# Designing a minibinder against bacterial protein ElaA

Target, ElaA: MEWTIKSFNELDIDELYTILYLRTAIFVVEQECPYQEVDHKDQVSYHLFGQDNGEIVAYARILPAGISFPEASIGRVLVTKSHRGQGLAQQLMARSLAFLVEEQGEKRIQLSGQTYLEDFYKSFGFQPVSEMYLEDNIPHKDMLLEIKD

Starting binder: RDYFEELRREGASEDLLRNFREAYDEYIAQMEEADSEEEREEVLEEFELIFRLFITLARNGANR

Predicted starting complex, target first:
Amino acid sequence: MEWTIKSFNELDIDELYTILYLRTAIFVVEQECPYQEVDHKDQVSYHLFGQDNGEIVAYARILPAGISFPEASIGRVLVTKSHRGQGLAQQLMARSLAFLVEEQGEKRIQLSGQTYLEDFYKSFGFQPVSEMYLEDNIPHKDMLLEIKD
Amino acid sequence: RDYFEELRREGASEDLLRNFREAYDEYIAQMEEADSEEEREEVLEEFELIFRLFITLARNGANR
């Protein structure tokens, strides 16, 4: 596995196309959830992806503070079906948080997480900060990681 | 190295320490696969931030 973080302007055309293909395939098609998946936030985001023999098989979008929340955020976490169950989601989260916390110096990271993944987020120190709500008919909670000095 | 036990005694969660151990095992696997000093330096640079993160999170969790 080769792991890469790029800003939007550092992505080449094939990387961008593949990222949007995978996000659509999973979040719109597989989840059967028609929505505007490409949302104009990609241009201000960092894009983390993992490659197996040159094929992108894992991805997360890392958002700076003030874009989706006042805090920095992580979203669009995906692993392709063929590579699920191999700890790649844990690697996506660890690498995203290392970038935000240790490289970018962020002290607060907030995300909107599907409730079935609540324990996964808690394993990295996130805590719920909202009640459950539906987003596109899928249960979610806002989760916050706060780094105390 | 008993560093994980020290973090546990400081109050780090078992789930976090499991994630940290998994990252350490991946680091060791990649270091064993590296065929040159340059490759080893690249692996170290990659995992330095990840290990720093896990230490930060472990001590953050100790504050409850």

All structures and binding outcomes here are computer predictions, not experimental measurements.

## Binder helix 3 and the target surface around R95

The first design replaces the binder's E46 with arginine, and E46→R is predicted to reduce affinity. The glutamate lies against the target's R95 and forms a salt bridge with it, whereas the arginine finds no lasting contact with the target. The likely cost is the lost charge pair, perhaps made worse by putting one positive side chain near another. The starting binder remains the running best.

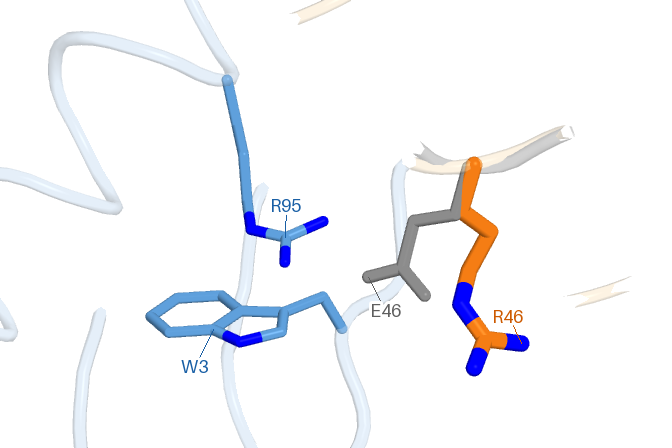
E46→R near the target's W3 and R95, with the old side chain in gray, the new one in orange and target residues in blue. These views use one predicted model apiece and draw its polar contacts as dashes; some don't hold up in repeat predictions, and the text doesn't count them.

If F54→Y is introduced, the predicted verdict for binding is a large improvement. Both rings rest against the target's A94 and F124, so the contacts don't explain the gain. Tyrosine keeps the aromatic surface that suits these nonpolar neighbors and adds a hydroxyl, but no hydrogen bond from that group to the target appears. Y54 is carried forward in the new running best.

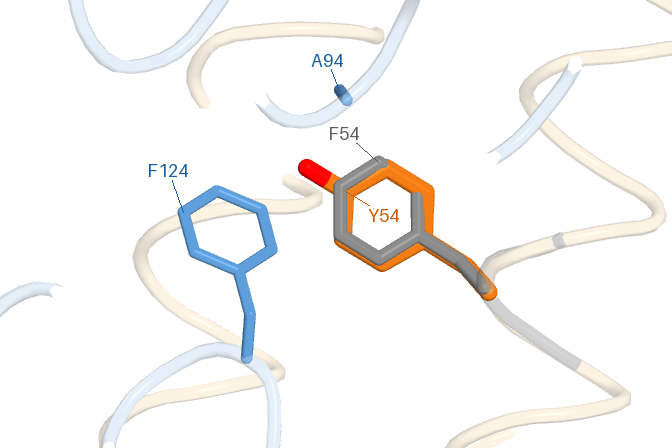
F54→Y beside the target's A94 and F124.

When R52→K is introduced into the running best, modelled binding holds about steady. Arginine and lysine both lie against the target's E102, and the lysine makes a salt bridge with it. Elsewhere, the binder's R64 gains a hydrogen bond to the backbone of the target's G125. These additions bring no clear benefit, which suggests that either positive side chain serves beside this glutamate. R52 stays.

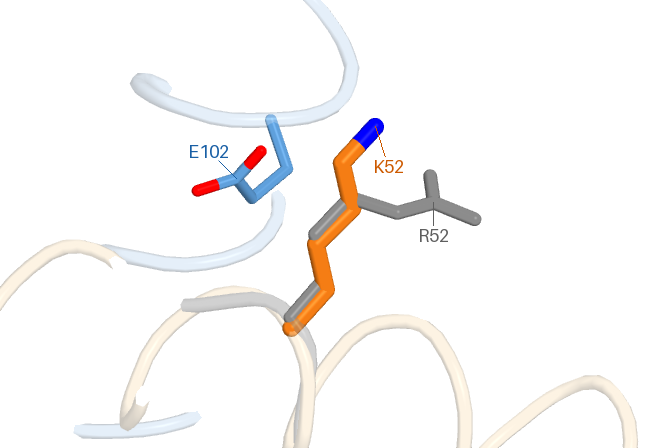
R52→K next to the target's E102.

The E46→K mutant is expected to bind far less tightly than the running best. The salt bridge to the target's R95 disappears, and the lysine only grazes the target's W3. With both positive replacements losing ground, the reasonable inference is that the negative charge facing R95 matters. E46 is kept.

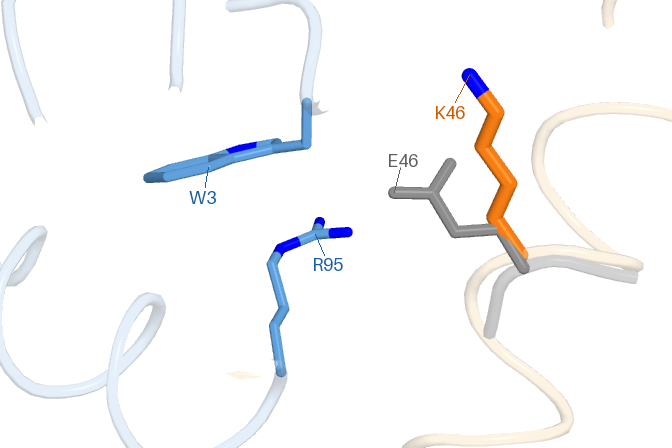
E46→K with the target's W3 and R95.

## The binder's C-terminal end and the target patch from A94 to K148

For L53→Y, the computed call is far worse binding. The binder's leucine nestles among A94, L97, A98 and V101, a nonpolar patch on a target helix. With tyrosine, the binder cannot be placed reliably on the target, so there are no new contacts to interpret. A long, rigid ring with a polar tip probably fits this patch poorly, and the replacement is dropped.

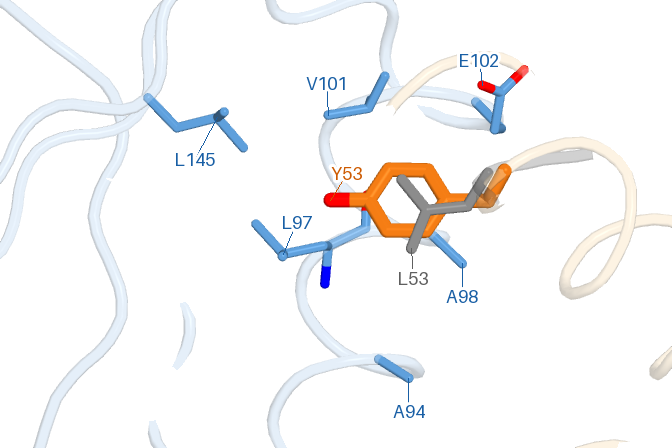
L53→Y laid onto the earlier design's pose, among the target's A94, L97, A98, V101, E102 and L145.

In the modelled complex, N60→H is an affinity-reducing change. The binder's asparagine hydrogen-bonds to the target backbone at E146 and K148 while leaning on I147 between them. Histidine retains the I147 contact and bonds to the K148 backbone, but loses the link to E146. A compact amide, able to donate and accept hydrogen bonds, seems better shaped for this stretch of backbone than a ring. N60 stays.

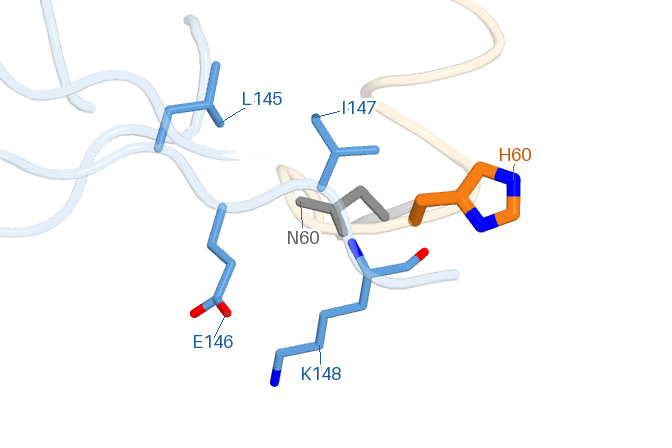
N60→H alongside the target's L145, E146, I147 and K148.

With L57→E, the forecast for binding is severe impairment. The leucine makes a hydrophobic contact with the target's L145, while the glutamate variant yields no trustworthy bound arrangement. A plausible reason is the cost of stripping water from a carboxylate to set it against a nonpolar side chain. The running best keeps L57.

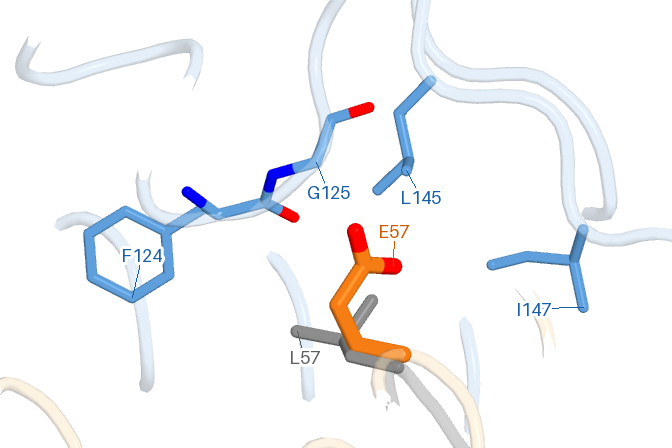
L57→E laid onto the earlier design's pose, near the target's F124, G125, L145 and I147.

When L53→V goes into the running best, predicted binding declines. Valine still meets the target's L97, A98 and V101 and now touches E102, but it no longer reaches A94. Its shorter side chain may cover the patch less well, and its β-branching is less favorable in a helix. Taken with the tyrosine result, this suggests that size and shape matter here as well as hydrophobicity. L53 is retained.

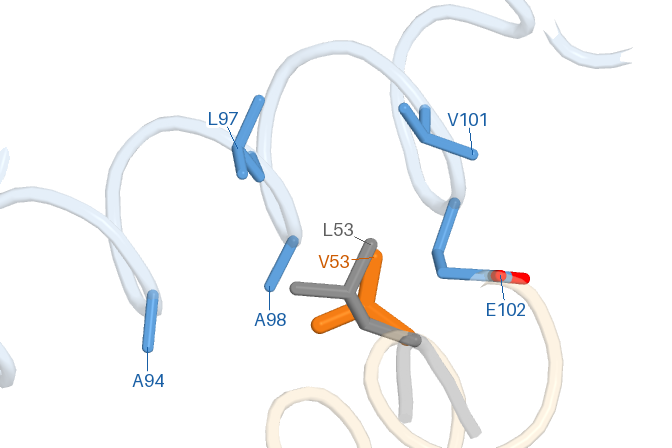
L53→V facing the target's A94, L97, A98, V101 and E102.

The T56→W mutant is predicted to hold the target much more weakly than the running best does. Threonine does double duty, hydrogen-bonding to the target's E102 and sitting against its I147. No dependable model of the complex emerges with tryptophan. The missing hydroxyl, the much greater bulk or both could be responsible, and the replacement is discarded.

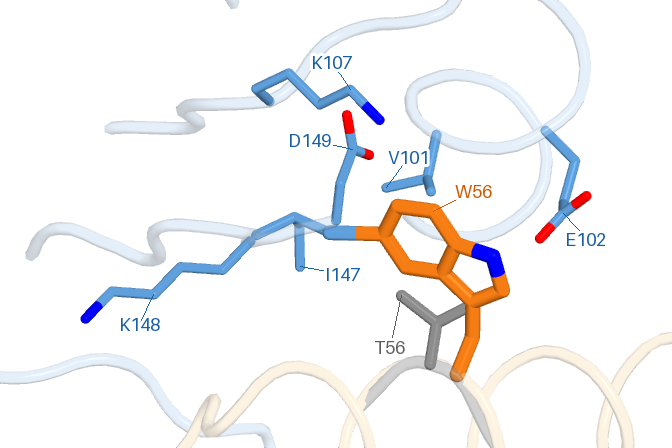
T56→W with the target's V101, E102, K107, I147, K148 and D149.

For R64→M, the call is no real difference in predicted binding. This is the binder's C-terminal residue, in a loop, where arginine only brushes the target's Q127. Methionine settles against Q127 more fully, but a contact made from a presumably mobile chain end may be worth little. R64 remains.

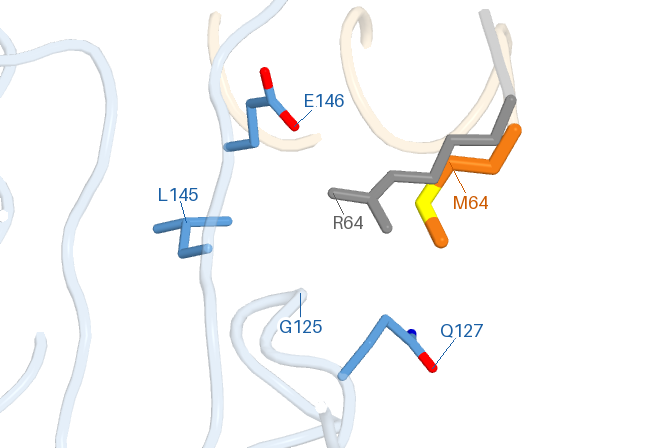
R64→M near the target's G125, Q127, L145 and E146.

## Binder helix 2 and the target's Q90, Q91 and S123

In complex with the target, the N19→D variant has lower computed affinity. The binder's asparagine hydrogen-bonds to the side chain and backbone of the target's S123 and touches F124. Aspartate instead contacts and hydrogen-bonds to the target's Q90. Other contacts go too: the binder's D15, E26 and Y54 lose touch with the target's S123, Q91 and F124, respectively.

The two side chains are nearly the same size, but aspartate is charged and lacks the amide's hydrogen-bond donor. That may be why it cannot hold the same place at S123. N19 is kept.

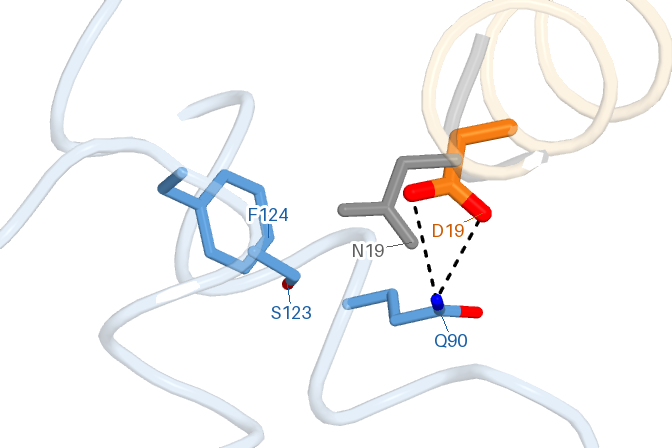
N19→D with the target's Q90, S123 and F124.

If A23→V is introduced, the prediction for binding is an improvement. Alanine has no consistent contact with the target, while valine just reaches the target's Q91 and A94. New hydrogen bonds also appear along helix 2: a backbone-mediated one between binder E22 and target Q91, one from binder E26 to target W3, and one from binder Q30 to the backbone of target M1. Meanwhile, the binder's Y54 loses contact with the target's F124.

Since valine's own contacts are so light, it may help mainly by adjusting how the helix sits. V23 joins Y54 in the running best.

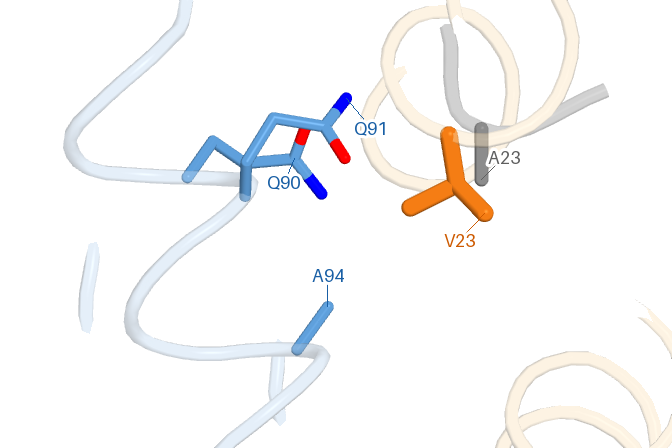
A23→V opposite the target's Q90, Q91 and A94.

When V23→Y is made in this new running best, modelled binding weakens. Tyrosine presses against the target's Q91 more than valine does. However, the binder's E22 loses its contact with target Q90 and its hydrogen bond with Q91, and the binder's E26 loses its bond to target W3. The large ring may prop the helix away from these partners, which would fit valine faring better than both a smaller and a larger residue. V23 stays.

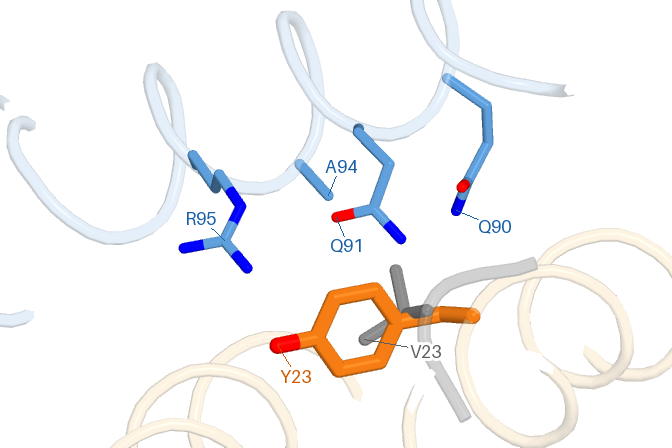
V23→Y beside the target's Q90, Q91, A94 and R95.

## Positions in and around the two-helix binding face

The E38→R mutant is expected to bind about as well as the running best. Position 38 lies early in binder helix 3, and neither side chain keeps up any contact with the target. Unlike at position 46, the charge reversal has no salt bridge to the target to break, which probably explains its lack of effect. It is not carried forward.

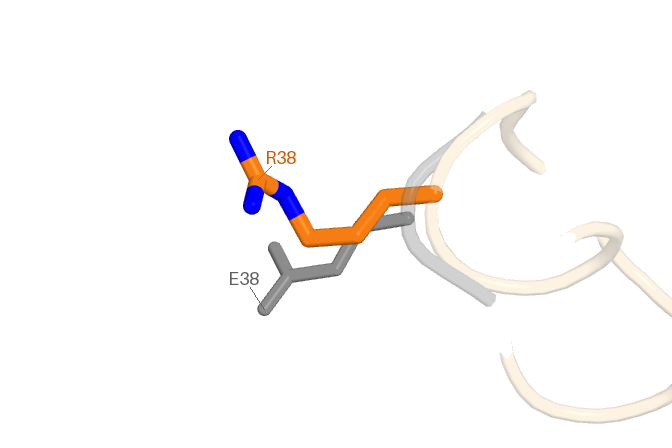
E38→R on the binder, with no target residue close enough to draw.

For Q30→E on helix 2, the computed call is essentially unchanged binding. Glutamine hydrogen-bonds to the backbone of the target's M1, whereas glutamate only skims M1, W3 and R95. The binder's E22 and E26 lose their hydrogen bonds with target Q91 and W3, while the binder's N19 gains contact with target S123 and a bond to its backbone. The gains may offset the losses, or these polar links may each count for little. Q30 is retained.

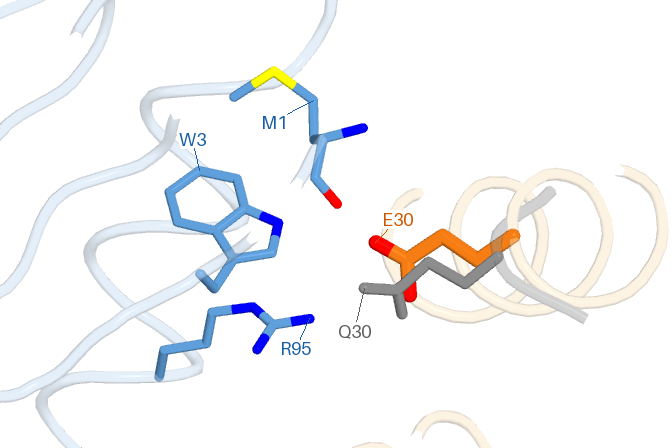
Q30→E near the target's M1, W3 and R95.

Made in the binder that now carries V23, L53→V is again predicted to reduce affinity. As before, valine gives up the target's A94 and picks up E102, keeping L97, A98 and V101. The binder's E22 gains a contact with target G87 but loses its hydrogen bond with Q91, and the binder's E26 and L49 lose their links to target W3 and A98, respectively. The same outcome in two backgrounds strengthens the case that leucine's reach matters, and L53 stays.

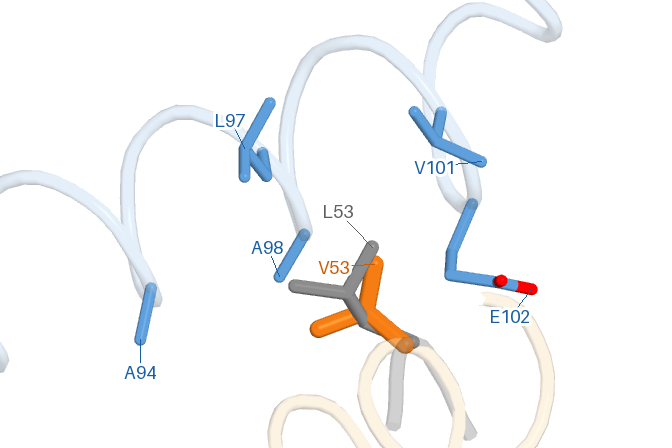
L53→V amid the target's A94, L97, A98, V101 and E102.

With Y27→F, the expected verdict for binding is no appreciable change. Neither ring at this helix 2 position engages the target in a sustained way, so the hydroxyl appears to be unneeded at the interface. Compare binder position 54, where the same chemical difference has a large predicted effect on a ring that does touch the target. Y27 remains.

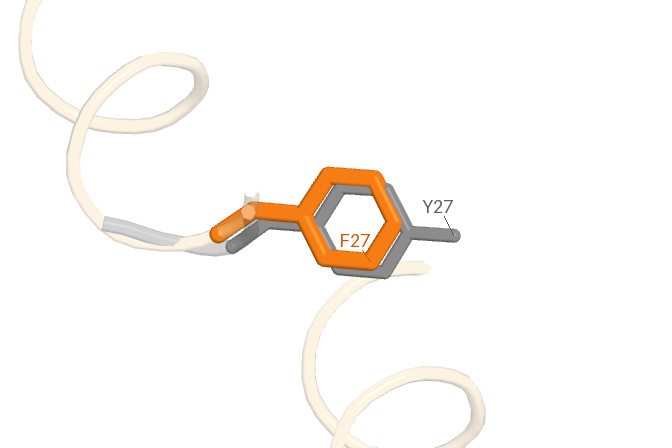
Y27→F on the binder, with no target residue near enough to show.

When L49→T is introduced on helix 3, predicted binding stays about level. Leucine lies across the target's A98, E102 and E103, and the smaller, more polar threonine makes only glancing contact with them. Because this spot is largely charged, covering it with leucine may earn less than covering the nonpolar patch under the binder's L53. The replacement is not adopted.

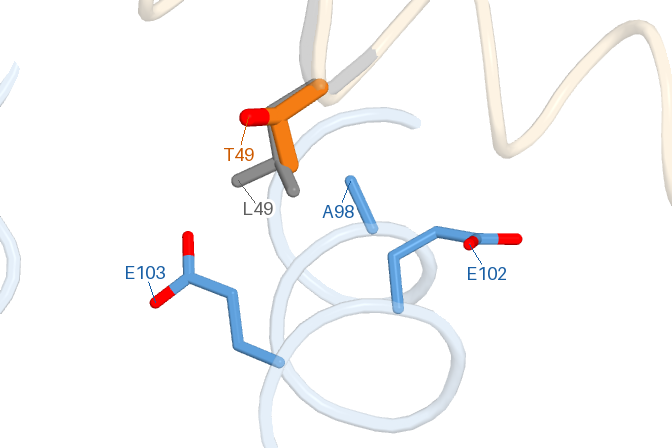
L49→T against the target's A98, E102 and E103.

## The interface as a whole

The best design overall carries F54→Y and A23→V. It is predicted to bind far better than the starting binder, and its interface is modelled with confidence.

Final binder: RDYFEELRREGASEDLLRNFREVYDEYIAQMEEADSEEEREEVLEEFELIFRLYITLARNGANR

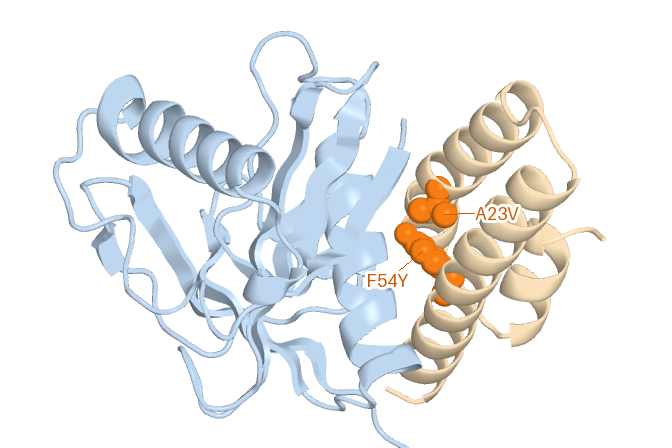
The whole final complex, with the target in pale blue, the binder in pale orange and the changed side chains, V23 and Y54, as orange spheres.

Against ElaA, the predictions favor a closely fitted hydrophobic center on binder helix 3. Leucine at 53 covers the target's A94, L97, A98 and V101, and does better than either valine or tyrosine. Leucine at 57 meets the target's F124 and L145, and tyrosine at 54, beside the target's A94, is strongly preferred to phenylalanine.

Around that center, they favor specific polar partners: glutamate at binder position 46 for the target's R95, a small hydrogen-bonding threonine at 56 for the target's E102, and asparagines at 60 and 19 for the target's E146 and K148 backbone and its S123, respectively. On helix 2, position 23 does best with the modest nonpolar bulk of valine. Binder positions 27, 30, 38, 49, 52 and 64 tolerate the one replacement tried at each.

The predictions argue against a positive charge at binder position 46, a carboxylate at 19 or 57, histidine at 60, and bulky aromatic rings at 23, 53 or 56.